# Reshaping a nanobody's interface with a TerB family protein

The target is a TerB family tellurite resistance protein from Ignavibacteriota, possibly a single domain of it.

Target sequence: MELTYKDKSEFLRGFLTLIRKDGAICNYERKMALIIGRHFGFAEDFCIEALDTLLENEYISEAPPVFSNREVARYFISETYNILEQIHELSLAELKWLDSVSQANHIDRRNFPFLLQLSENY

Starting nanobody (VHH), numbered sequentially along the chain like the target: QVQLVESGGGLVQAGGSLRLSCAASRSTERIFAMGWYRQAPGKQRELVADILIFGFTNYADSVKGRFTIARDNAKNTAYLQMNSLKPEDTAVYYCNAEVLEDLDGSLWGQGTQVTVSS

Folding the sequences together gives this model.
């Protein structure tokens, strides 16, 4: 799957937004973010600065990422859930934010079994 | 402790092919990225190709279209298919892995010599 530059930027921003949702960034999440940034061609010092200021940076948009096609978005939602869930159980805030990504990219949440536990009561 | 087991190097004529393998000693380790770097005598080590657990690939410009990286996540094994080999590809090829449990660095193989004769 070929990603545009905007897709790479939105993927990294989306990943950073997700990992800060519970108010802490563990060392595994930090390592993942640095590897993603390097792989997409972002400067290491840029990624380090972004991570070092992440929890307190009010200017980093928390809007859900919007990708060039629904397959990239579907992949973002599924794969970020799968890898982060191996580290810790995702919080309600993290799950709701992933649901907002599905909505922003016009993907039915039924594609993601882990989002079905989000009922209309929330 | 995770170790990388490399195989597949050797001597080959220009225009030929080789396939490198790199397997983690444990298939249950969480390996976020795997790849190869190479180092020719008197030169700095350079990235050849890597692949994220997500399946996204990256290639050095010098190998695009000739080399293909793939991984089997269930076996924690990466493969580098090297086609249309040139004498300039002669180097020691080092497997690299980013293991999530190893926060202080990357894991490196012992290196595999690839020699491409004219």
């Amino acid at each position: 799957m070929e990603l545009t530059y905007k897709d790479k930027s939105e993927f990294l921003r989306g990943f950073l937004t997700l990992i800060r949702k519970d108010g802490a960034i563990c060392n595994y999440e930090r390592k993942m973010a640095l590897i993603i940034g390097r792989h997409f061609g972002f400067a290491e010092d840029f990624c380090i600065e972004a991570l070092d200021t992440l929890l307190e940076n009010e200017y980093i948009s928390e809007a859900p990422p919007v990708f060039s096609n629904r397959e990239v978005a579907r992949y973002f939602i599924s794969e970020t859930y799968n890898i982060l869930e191996q580290i810790h159980e995702l919080s309600l805030a993290e799950l709701k934010w992933l649901d907002s990504v599905s909505q922003a990219n016009h993907i039915d949440r039924r594609n993601f079994p882990f989002l079905l536990q989000l009922s209309e009561n929330y | 402790q995770v170790q990388l087991v490399e195989s597949g190097g050797g001597l080959v004529q220009a225009g030929g092919s080789l396939r490198l393998s790199c397997a983690a000693s444990r298939s249950t380790e969480r390996i976020f990225a795997m790849g190869w770097y190479r180092q020719a005598p008197g030169k700095q080590r350079e990235l050849v190709a890597d692949i994220l657990i997500f399946g996204f690939t990256n290639y050095a410009d010098s190998v695009k279209g000739r080399f293909t990286i793939a991984r089997d996540n269930a076996k924690n094994t990466a493969y580098l298919q090297m086609n249309s080999l040139k004498p300039e590809d002669t180097a020691v090829y080092y497997c690299n892995a980013e293991v999530l449990e190893d926060l202080d660095g990357s894991l490196w193989g012992q290196g595999t010599q690839v020699t491409v004769s004219s």

All structures and binding outcomes here come from computation, and none from experiment.

## The CDR loops along the target's K31–H39 helix

Trial 1 makes the changes D50Q/N58H/L103V in the starting nanobody, which serves as the reference until a variant beats it. The way I see it, they are a predicted loss for binding. In CDR2, Q50 keeps the hydrogen bond that D50 makes to target H39, and position 58 only grazes that histidine either way. In CDR3, L103 lies against target N27 and Y28, whereas the shorter valine just brushes K31. That lost reach may be the cost, even though binder L100 picks up target I83.

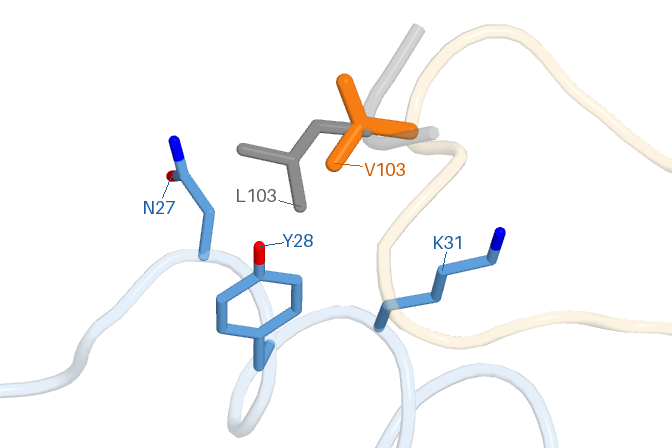
L103V near target N27, Y28 and K31, with the old side chain in gray, the new one in orange and target residues in blue. Throughout, dashed lines are the polar contacts of just the one model drawn; the text counts only contacts that most of the models share.

In trial 2, L52F/E98N leaves the nanobody a much weaker binder by prediction. The variant cannot be placed reliably, so only the old contacts offer clues. Binder L52 rests on target H39, while binder E98 lies on I35 and forms salt bridges with K31 and R38. A neutral asparagine cannot pair charges, and phenylalanine may crowd the histidine.

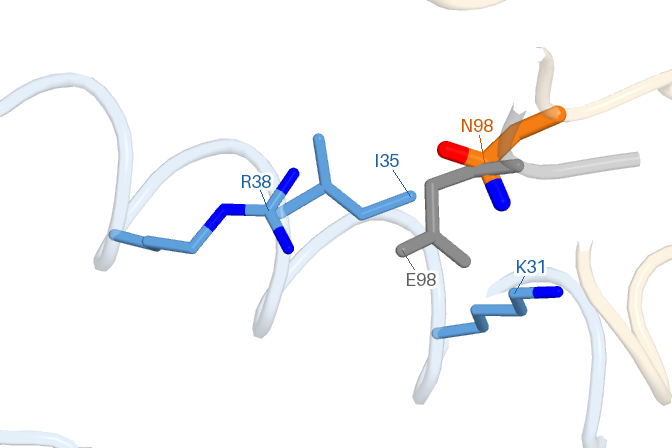
E98N with target K31, I35 and R38.

Trial 3 brings F32Y/L100P/L103T. Binding-wise, the modelled variant is badly impaired, and its position on the target is uncertain. In the reference, F32 of CDR1 sits in a hydrophobic patch of target M32, I35, I36 and I83, with binder L100 on M32 and L103 on N27 and Y28. Tyrosine would bring a hydroxyl into that patch, proline restricts the backbone, and threonine is shorter and more polar than leucine. Any of these could contribute.

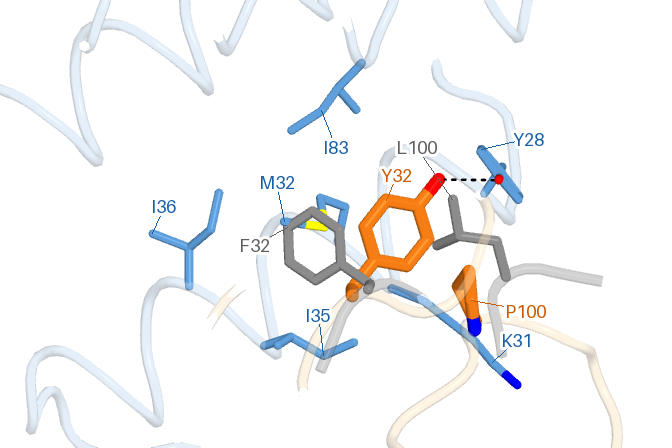
F32Y and L100P with target residues including Y28, M32, I35, I36 and I83.

Trial 4 tries L100P/D102G, which I read as a large predicted loss for binding. Binder position 100 moves from target M32 to Y28, and G102 gives up the backbone hydrogen bond that D102 makes to target K31. Proline and glycine both alter the shapes a backbone prefers, so CDR3 may no longer lie well along the helix.

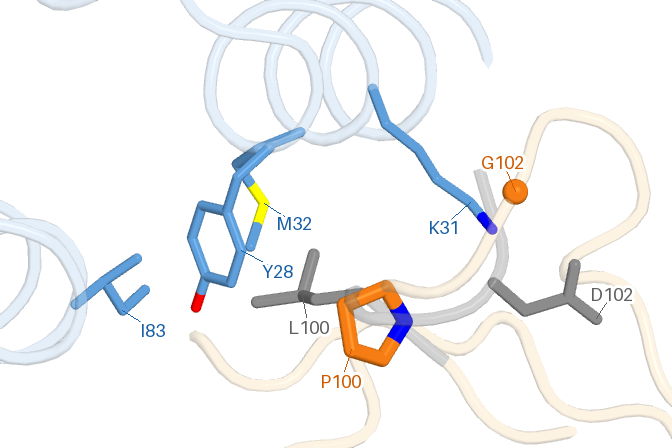
L100P and D102G with target Y28, K31, M32 and I83.

With F32W/L103G, trial 5 yields what is expected to be a far weaker binder. No dependable complex emerges. Tryptophan may be too bulky for the space F32 fills among target M32, I35, I36 and I83, while glycine removes the side chain that reaches N27 and Y28.

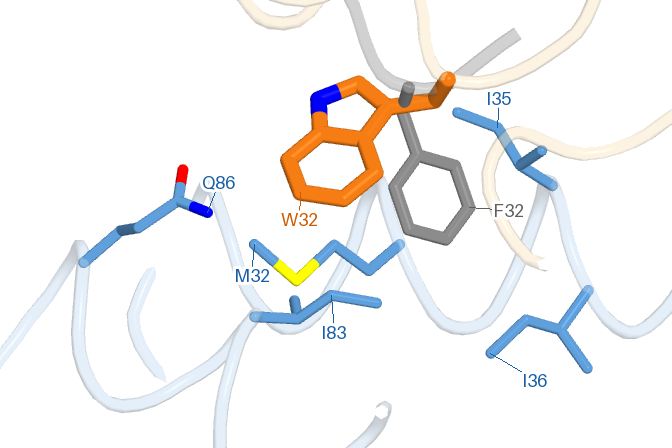
F32W with target M32, I35, I36, I83 and Q86.

Trial 6 tests L52Q/E98T. In predicted binding, this variant is severely impaired, again without a trustworthy placement. Glutamine puts a polar group where leucine meets target H39, and threonine lacks the length and charge to pair with K31 and R38. The same two positions change in trial 2, and neither trial separates their effects.

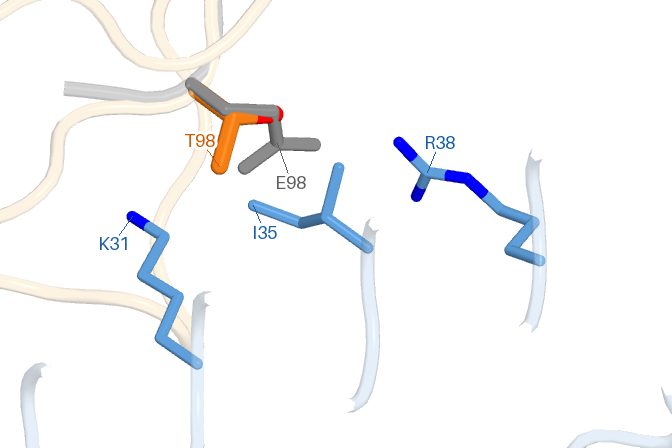
E98T laid onto the earlier design's pose, with target K31, I35 and R38.

Trial 7 combines L52I/L103P, and I count it a loss for modelled binding. I52 keeps target H39 and adds I35, but P103 has no lasting contact in place of leucine's hold on N27 and Y28. Elsewhere, binder F32 slips off target I36 and I83 toward K31, and binder L100 trades M32 for Y28. The loosened hydrophobic packing plausibly outweighs the added contact.

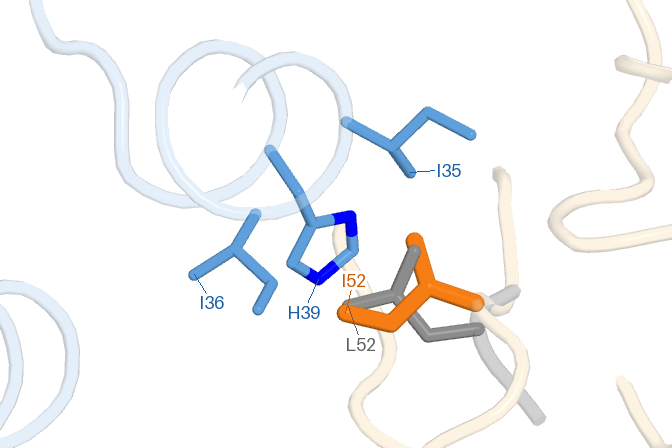
L52I with target I35, I36 and H39.

## CDR2 and its neighbors around target H39

In trial 8, A33L/I53P makes the nanobody a stronger binder in the prediction. Alanine 33 of CDR1 hardly reaches target I35, whereas leucine settles against it. In CDR2, proline gives up isoleucine's contact with target I83 and only skims Y75 and E79. Better cover of I35 is a reasonable explanation, though proline could also help by stiffening its loop. This variant becomes the reference.

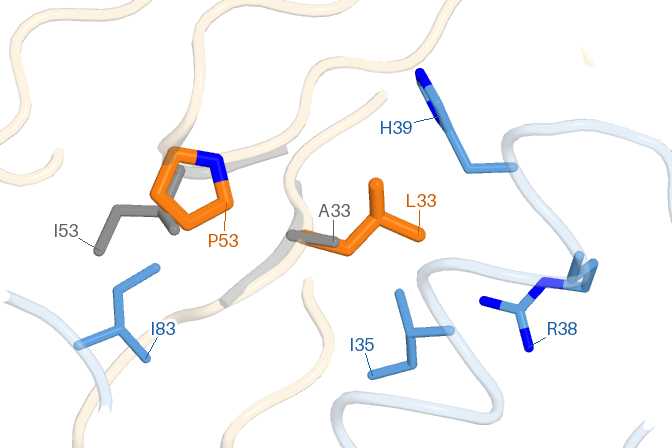
A33L and I53P with target I35, R38, H39 and I83.

Trial 9 introduces I51V/L52V/P53L. For binding, the computed variant is impaired. Binder position 51 stays clear of the target, V52 still meets target H39, and L53 swaps faint contact with Y75 and E79 for faint contact with I83. Binder N58 loses H39 and G105 loses its backbone bond to K31, but other contacts appear, including a salt bridge from binder E98 to K31. This mixed picture does not explain the drop.

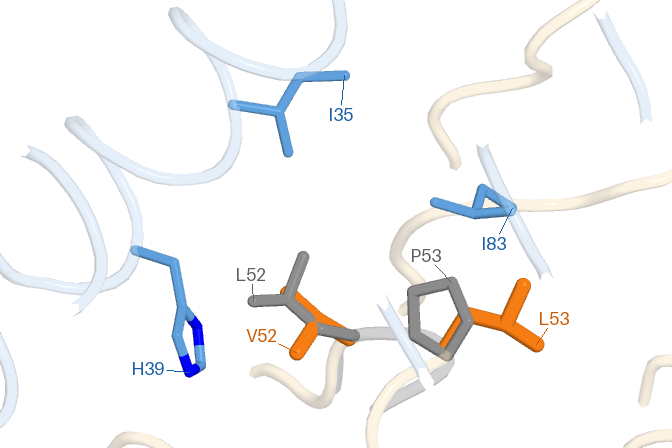
L52V and P53L with target I35, H39 and I83.

Trial 10 makes F32I/F56V/D102G, as I see it a heavy predicted loss for binding. I32 retains target M32 and I35 but misses I36 and I83. In CDR2, V56 keeps F40, Y75 and the backbone bond to H39, but loses phenylalanine's reach to M1, L3 and F11. G102 preserves the backbone bond to K31. With binder F54 also leaving target I36 and I83, that hydrophobic patch seems poorly covered.

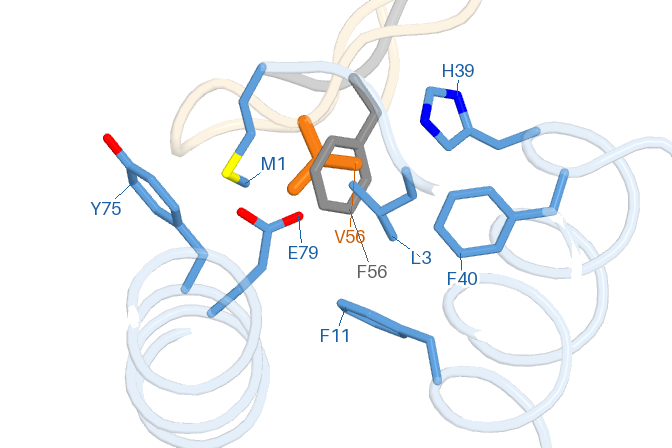
F56V with target residues including M1, L3, F11, H39, F40 and Y75.

In trial 11, F56D/V99L/D102V leaves the design a stronger predicted binder, in a shifted pose. D56 surrenders the ring's contacts with target M1, F11, F40 and Y75, but keeps L3 and the backbone bond to H39, and adds a side-chain hydrogen bond to H39. In CDR3, positions 99 and 102 both lose their backbone bonds to target K31. L99 finds no steady partner, while V102 lands on Q86 and I87.

Around these changes, binder L33 gains target H39, L52 gains F40 and F32 gains E79, while R30 loses its bond to Q86 and F54 leaves I36 and E79. A polar anchor at one end and a nonpolar contact at the other may favor the new seating, though no change is tested alone. All three carry forward in the new reference.

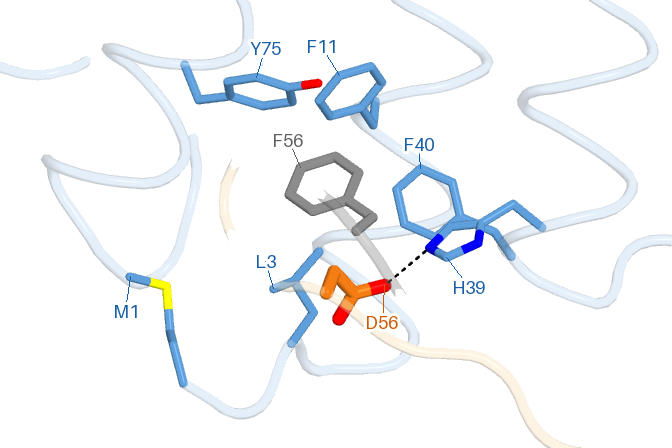
F56D with target M1, L3, F11, H39, F40 and Y75.

## Between the H39 and Y75–I87 helices

Trial 12 tries L52T/L100H. Its binding is predicted to be sharply impaired, and the model settles on no credible arrangement. In the reference, binder L52 lies on target H39 and F40, and L100 on I83 and Q86. Both replacements are more polar than leucine, which probably suits the neighborhoods of F40 and I83 poorly.

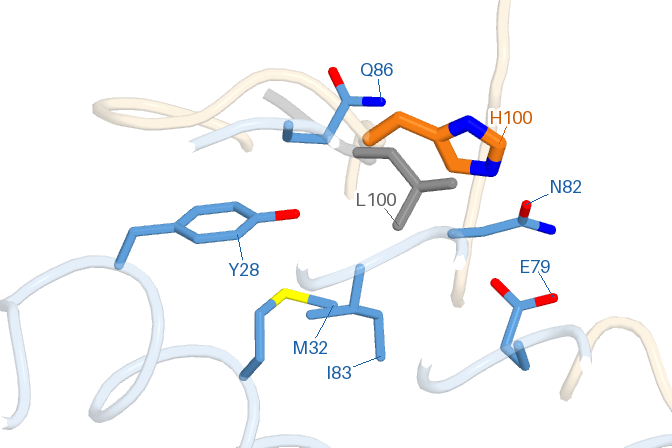
L100H laid onto the earlier design's pose, with target residues including M32, N82, I83 and Q86.

Trial 13 pairs F32L/D56L, to my eye a large loss for computed binding. The pose shifts, and L32 holds target M32 and I35 but loses I36, E79 and I83. L56 touches L3, H39, F40 and Y75 and bonds through its backbone to H39 and Y75, yet cannot make aspartate's side-chain bond to H39. Binder L33 also leaves H39, and L52 leaves F40. Broader contact at position 56 does not appear to offset these losses.

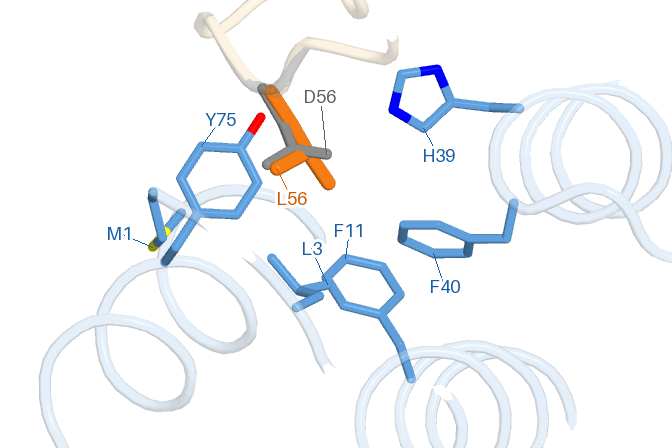
D56L, with the old binder laid onto the new pose, near target L3, H39, F40 and Y75.

In trial 14, E29D/L52I produces a binder expected to be stronger. Position 29 in CDR1 makes no persistent target contact with either acid. I52 keeps target H39 and F40 and adds Y75, while binder F54 gains E71 and V72 and F32 lets go of I83. Isoleucine's branching may fit this aromatic cluster better, although an indirect effect of D29 is possible. L52I is also part of the losing trial 7, with a different partner change and before the pose shift, so its value may depend on context. This variant is now the reference.

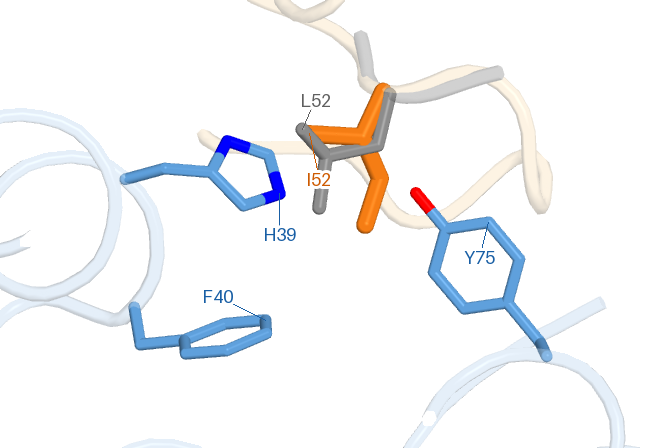
L52I with target H39, F40 and Y75.

Trial 15 tests D50H/E98V. Binding-wise, the variant is predicted to be greatly impaired. H50 loses aspartate's hydrogen bond to target H39 and only grazes R38 and H39. V98 lies on I35, as the glutamate does, and this reference has no salt bridge there to lose. Binder L33 leaves target I35 and V102 leaves Q86, despite new CDR3 contacts with Y28 and K31. The missing H39 bond is one suspect, and removing two acids near target R38 is another.

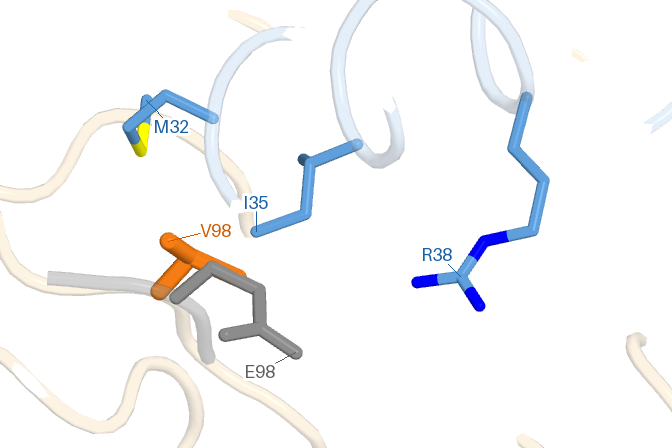
E98V with target M32, I35 and R38.

Trial 16 makes I52V/T57V, which I take as a steep loss for predicted binding. V52 retains target H39 but falls short of F40 and Y75, while binder position 57 only brushes H39 before and after. Binder P53 also loses Y75, and F54 moves from E71 toward F11 and E79. Valine is just one carbon smaller than isoleucine, but that carbon may be needed to fill the aromatic cluster.

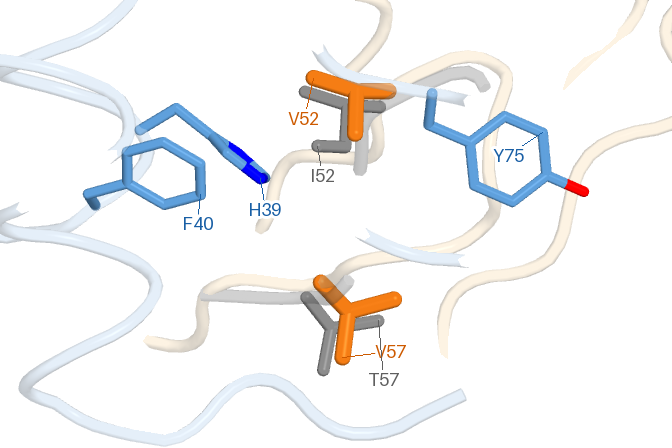
I52V and T57V with target H39, F40 and Y75.

With D56R/L100I, trial 17 leaves a much weaker binder in the model. D56 hydrogen-bonds to target H39 and the backbone of L3. Arginine loses those bonds, bonding instead to the backbone of M1 and lying along M1, L3 and Y75. I100 keeps target M32 and Q86 but exchanges N82 and I83 for I87. Binder L33 leaves H39 and I52 leaves F40, suggesting that a long, positive side chain cannot anchor CDR2 as aspartate does.

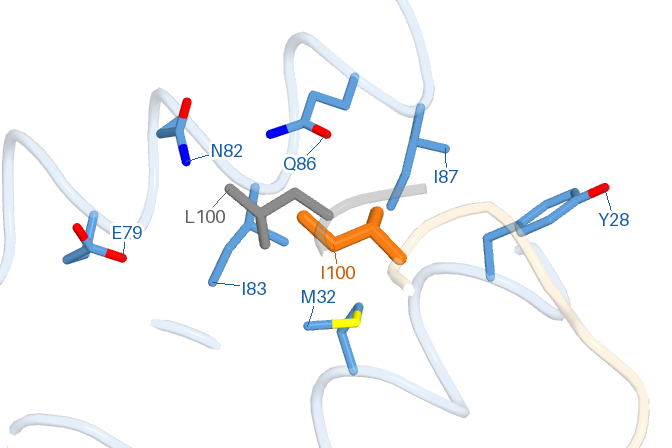
L100I with target residues including M32, N82, I83, Q86 and I87.

Trial 18 introduces D56F/V102N. In terms of expected binding, the variant is strongly impaired. The pose shifts as F56 recovers target M1, F11, F40 and Y75, at the expense of the side-chain bond to H39 and the bond to L3's backbone. N102 leaves target Y28, Q86 and I87 for a backbone bond to K31, and binder R30 loses its salt bridge with E85. This roughly reverses trial 11, supporting D56 and V102 as a pair without showing which matters more.

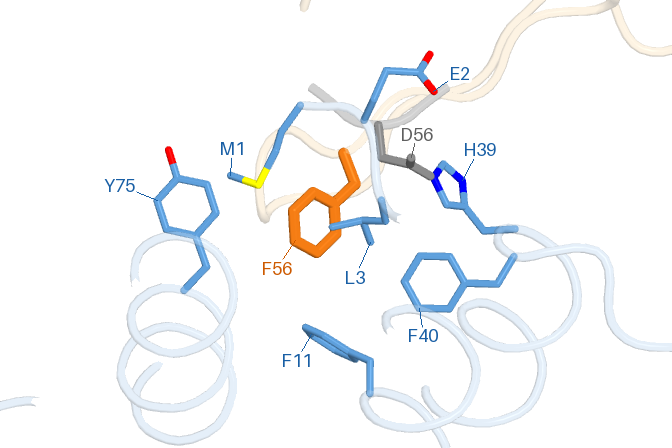
D56F with target M1, L3, F11, H39, F40 and Y75.

Trial 19 brings R30S/G55V/L99I, in my reading a major predicted loss for binding. Serine in CDR1 loses arginine's contact with target N82 and its salt bridge with E85. Position 55 goes from skimming target M1 to skimming H39, F40 and E79, and I99 makes a backbone bond to K31 where leucine only brushes M32. The pose shifts, taking binder L33 off H39 and I52 off F40. The lost charge pair could be responsible, as could valine straining a loop shape that glycine allows.

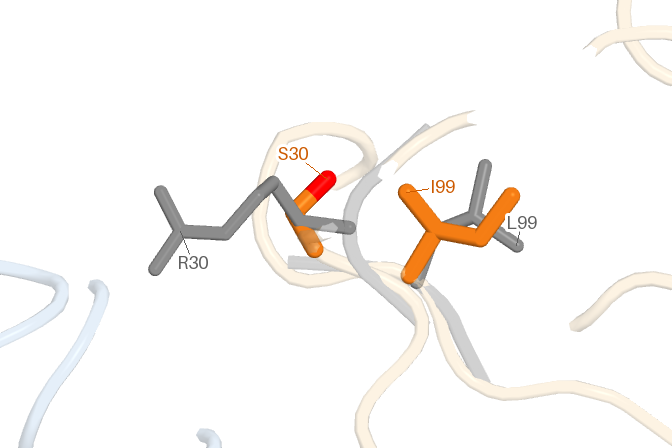
R30S and L99I, with the old binder laid onto the new pose and no target residue close enough to be drawn.

## The interface as a whole

The best design is the reference from trial 14, carrying E29D/A33L/L52I/I53P/F56D/V99L/D102V. It is predicted to bind far better than the starting nanobody, and its interface is modelled with confidence.

Final sequence: QVQLVESGGGLVQAGGSLRLSCAASRSTDRIFLMGWYRQAPGKQRELVADIIPFGDTNYADSVKGRFTIARDNAKNTAYLQMNSLKPEDTAVYYCNAELLEVLDGSLWGQGTQVTVSS

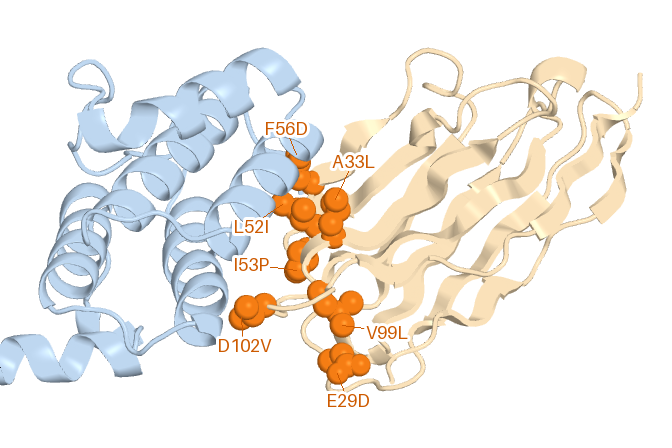
The whole final complex, with the target in pale blue, the binder in pale orange and the side chains that differ from the start as orange spheres.

Because every trial combines changes, preferences at single positions remain inferences. The predictions favor a binder that surrounds target H39. Short acidic side chains at binder positions 50 and 56 hydrogen-bond to it, and D56 also bonds to the backbone of target L3. Binder L33, I52 and N58 close in around the histidine, with I52 extending to F40 and Y75. P53 also meets Y75, and F54 spans the target's N terminus, E71, V72 and Y75.

Across the two helices, the predictions favor hydrophobic side chains of the right size and shape: phenylalanine at binder position 32 over target M32, I35 and I36, leucine at 33 on I35, leucine at 100 between M32 and I83, and valine at 102 against Y28, Q86 and I87. At the edges, binder R30 pairs with target E85 and the backbone of E101 bonds to K31. Glutamate at 98 rests on I35, and every variant that replaces it fares much worse in the model, even when it has no salt bridge to lose.

The predictions argue against replacing F32, against small, polar or aromatic residues at 52, and against proline or glycine at the CDR3 contact positions tried. Once the binder adopts the shifted pose, they also disfavor large hydrophobic or positive side chains at 56, where a short hydrogen-bonding residue appears to suit this target better than broad contact does.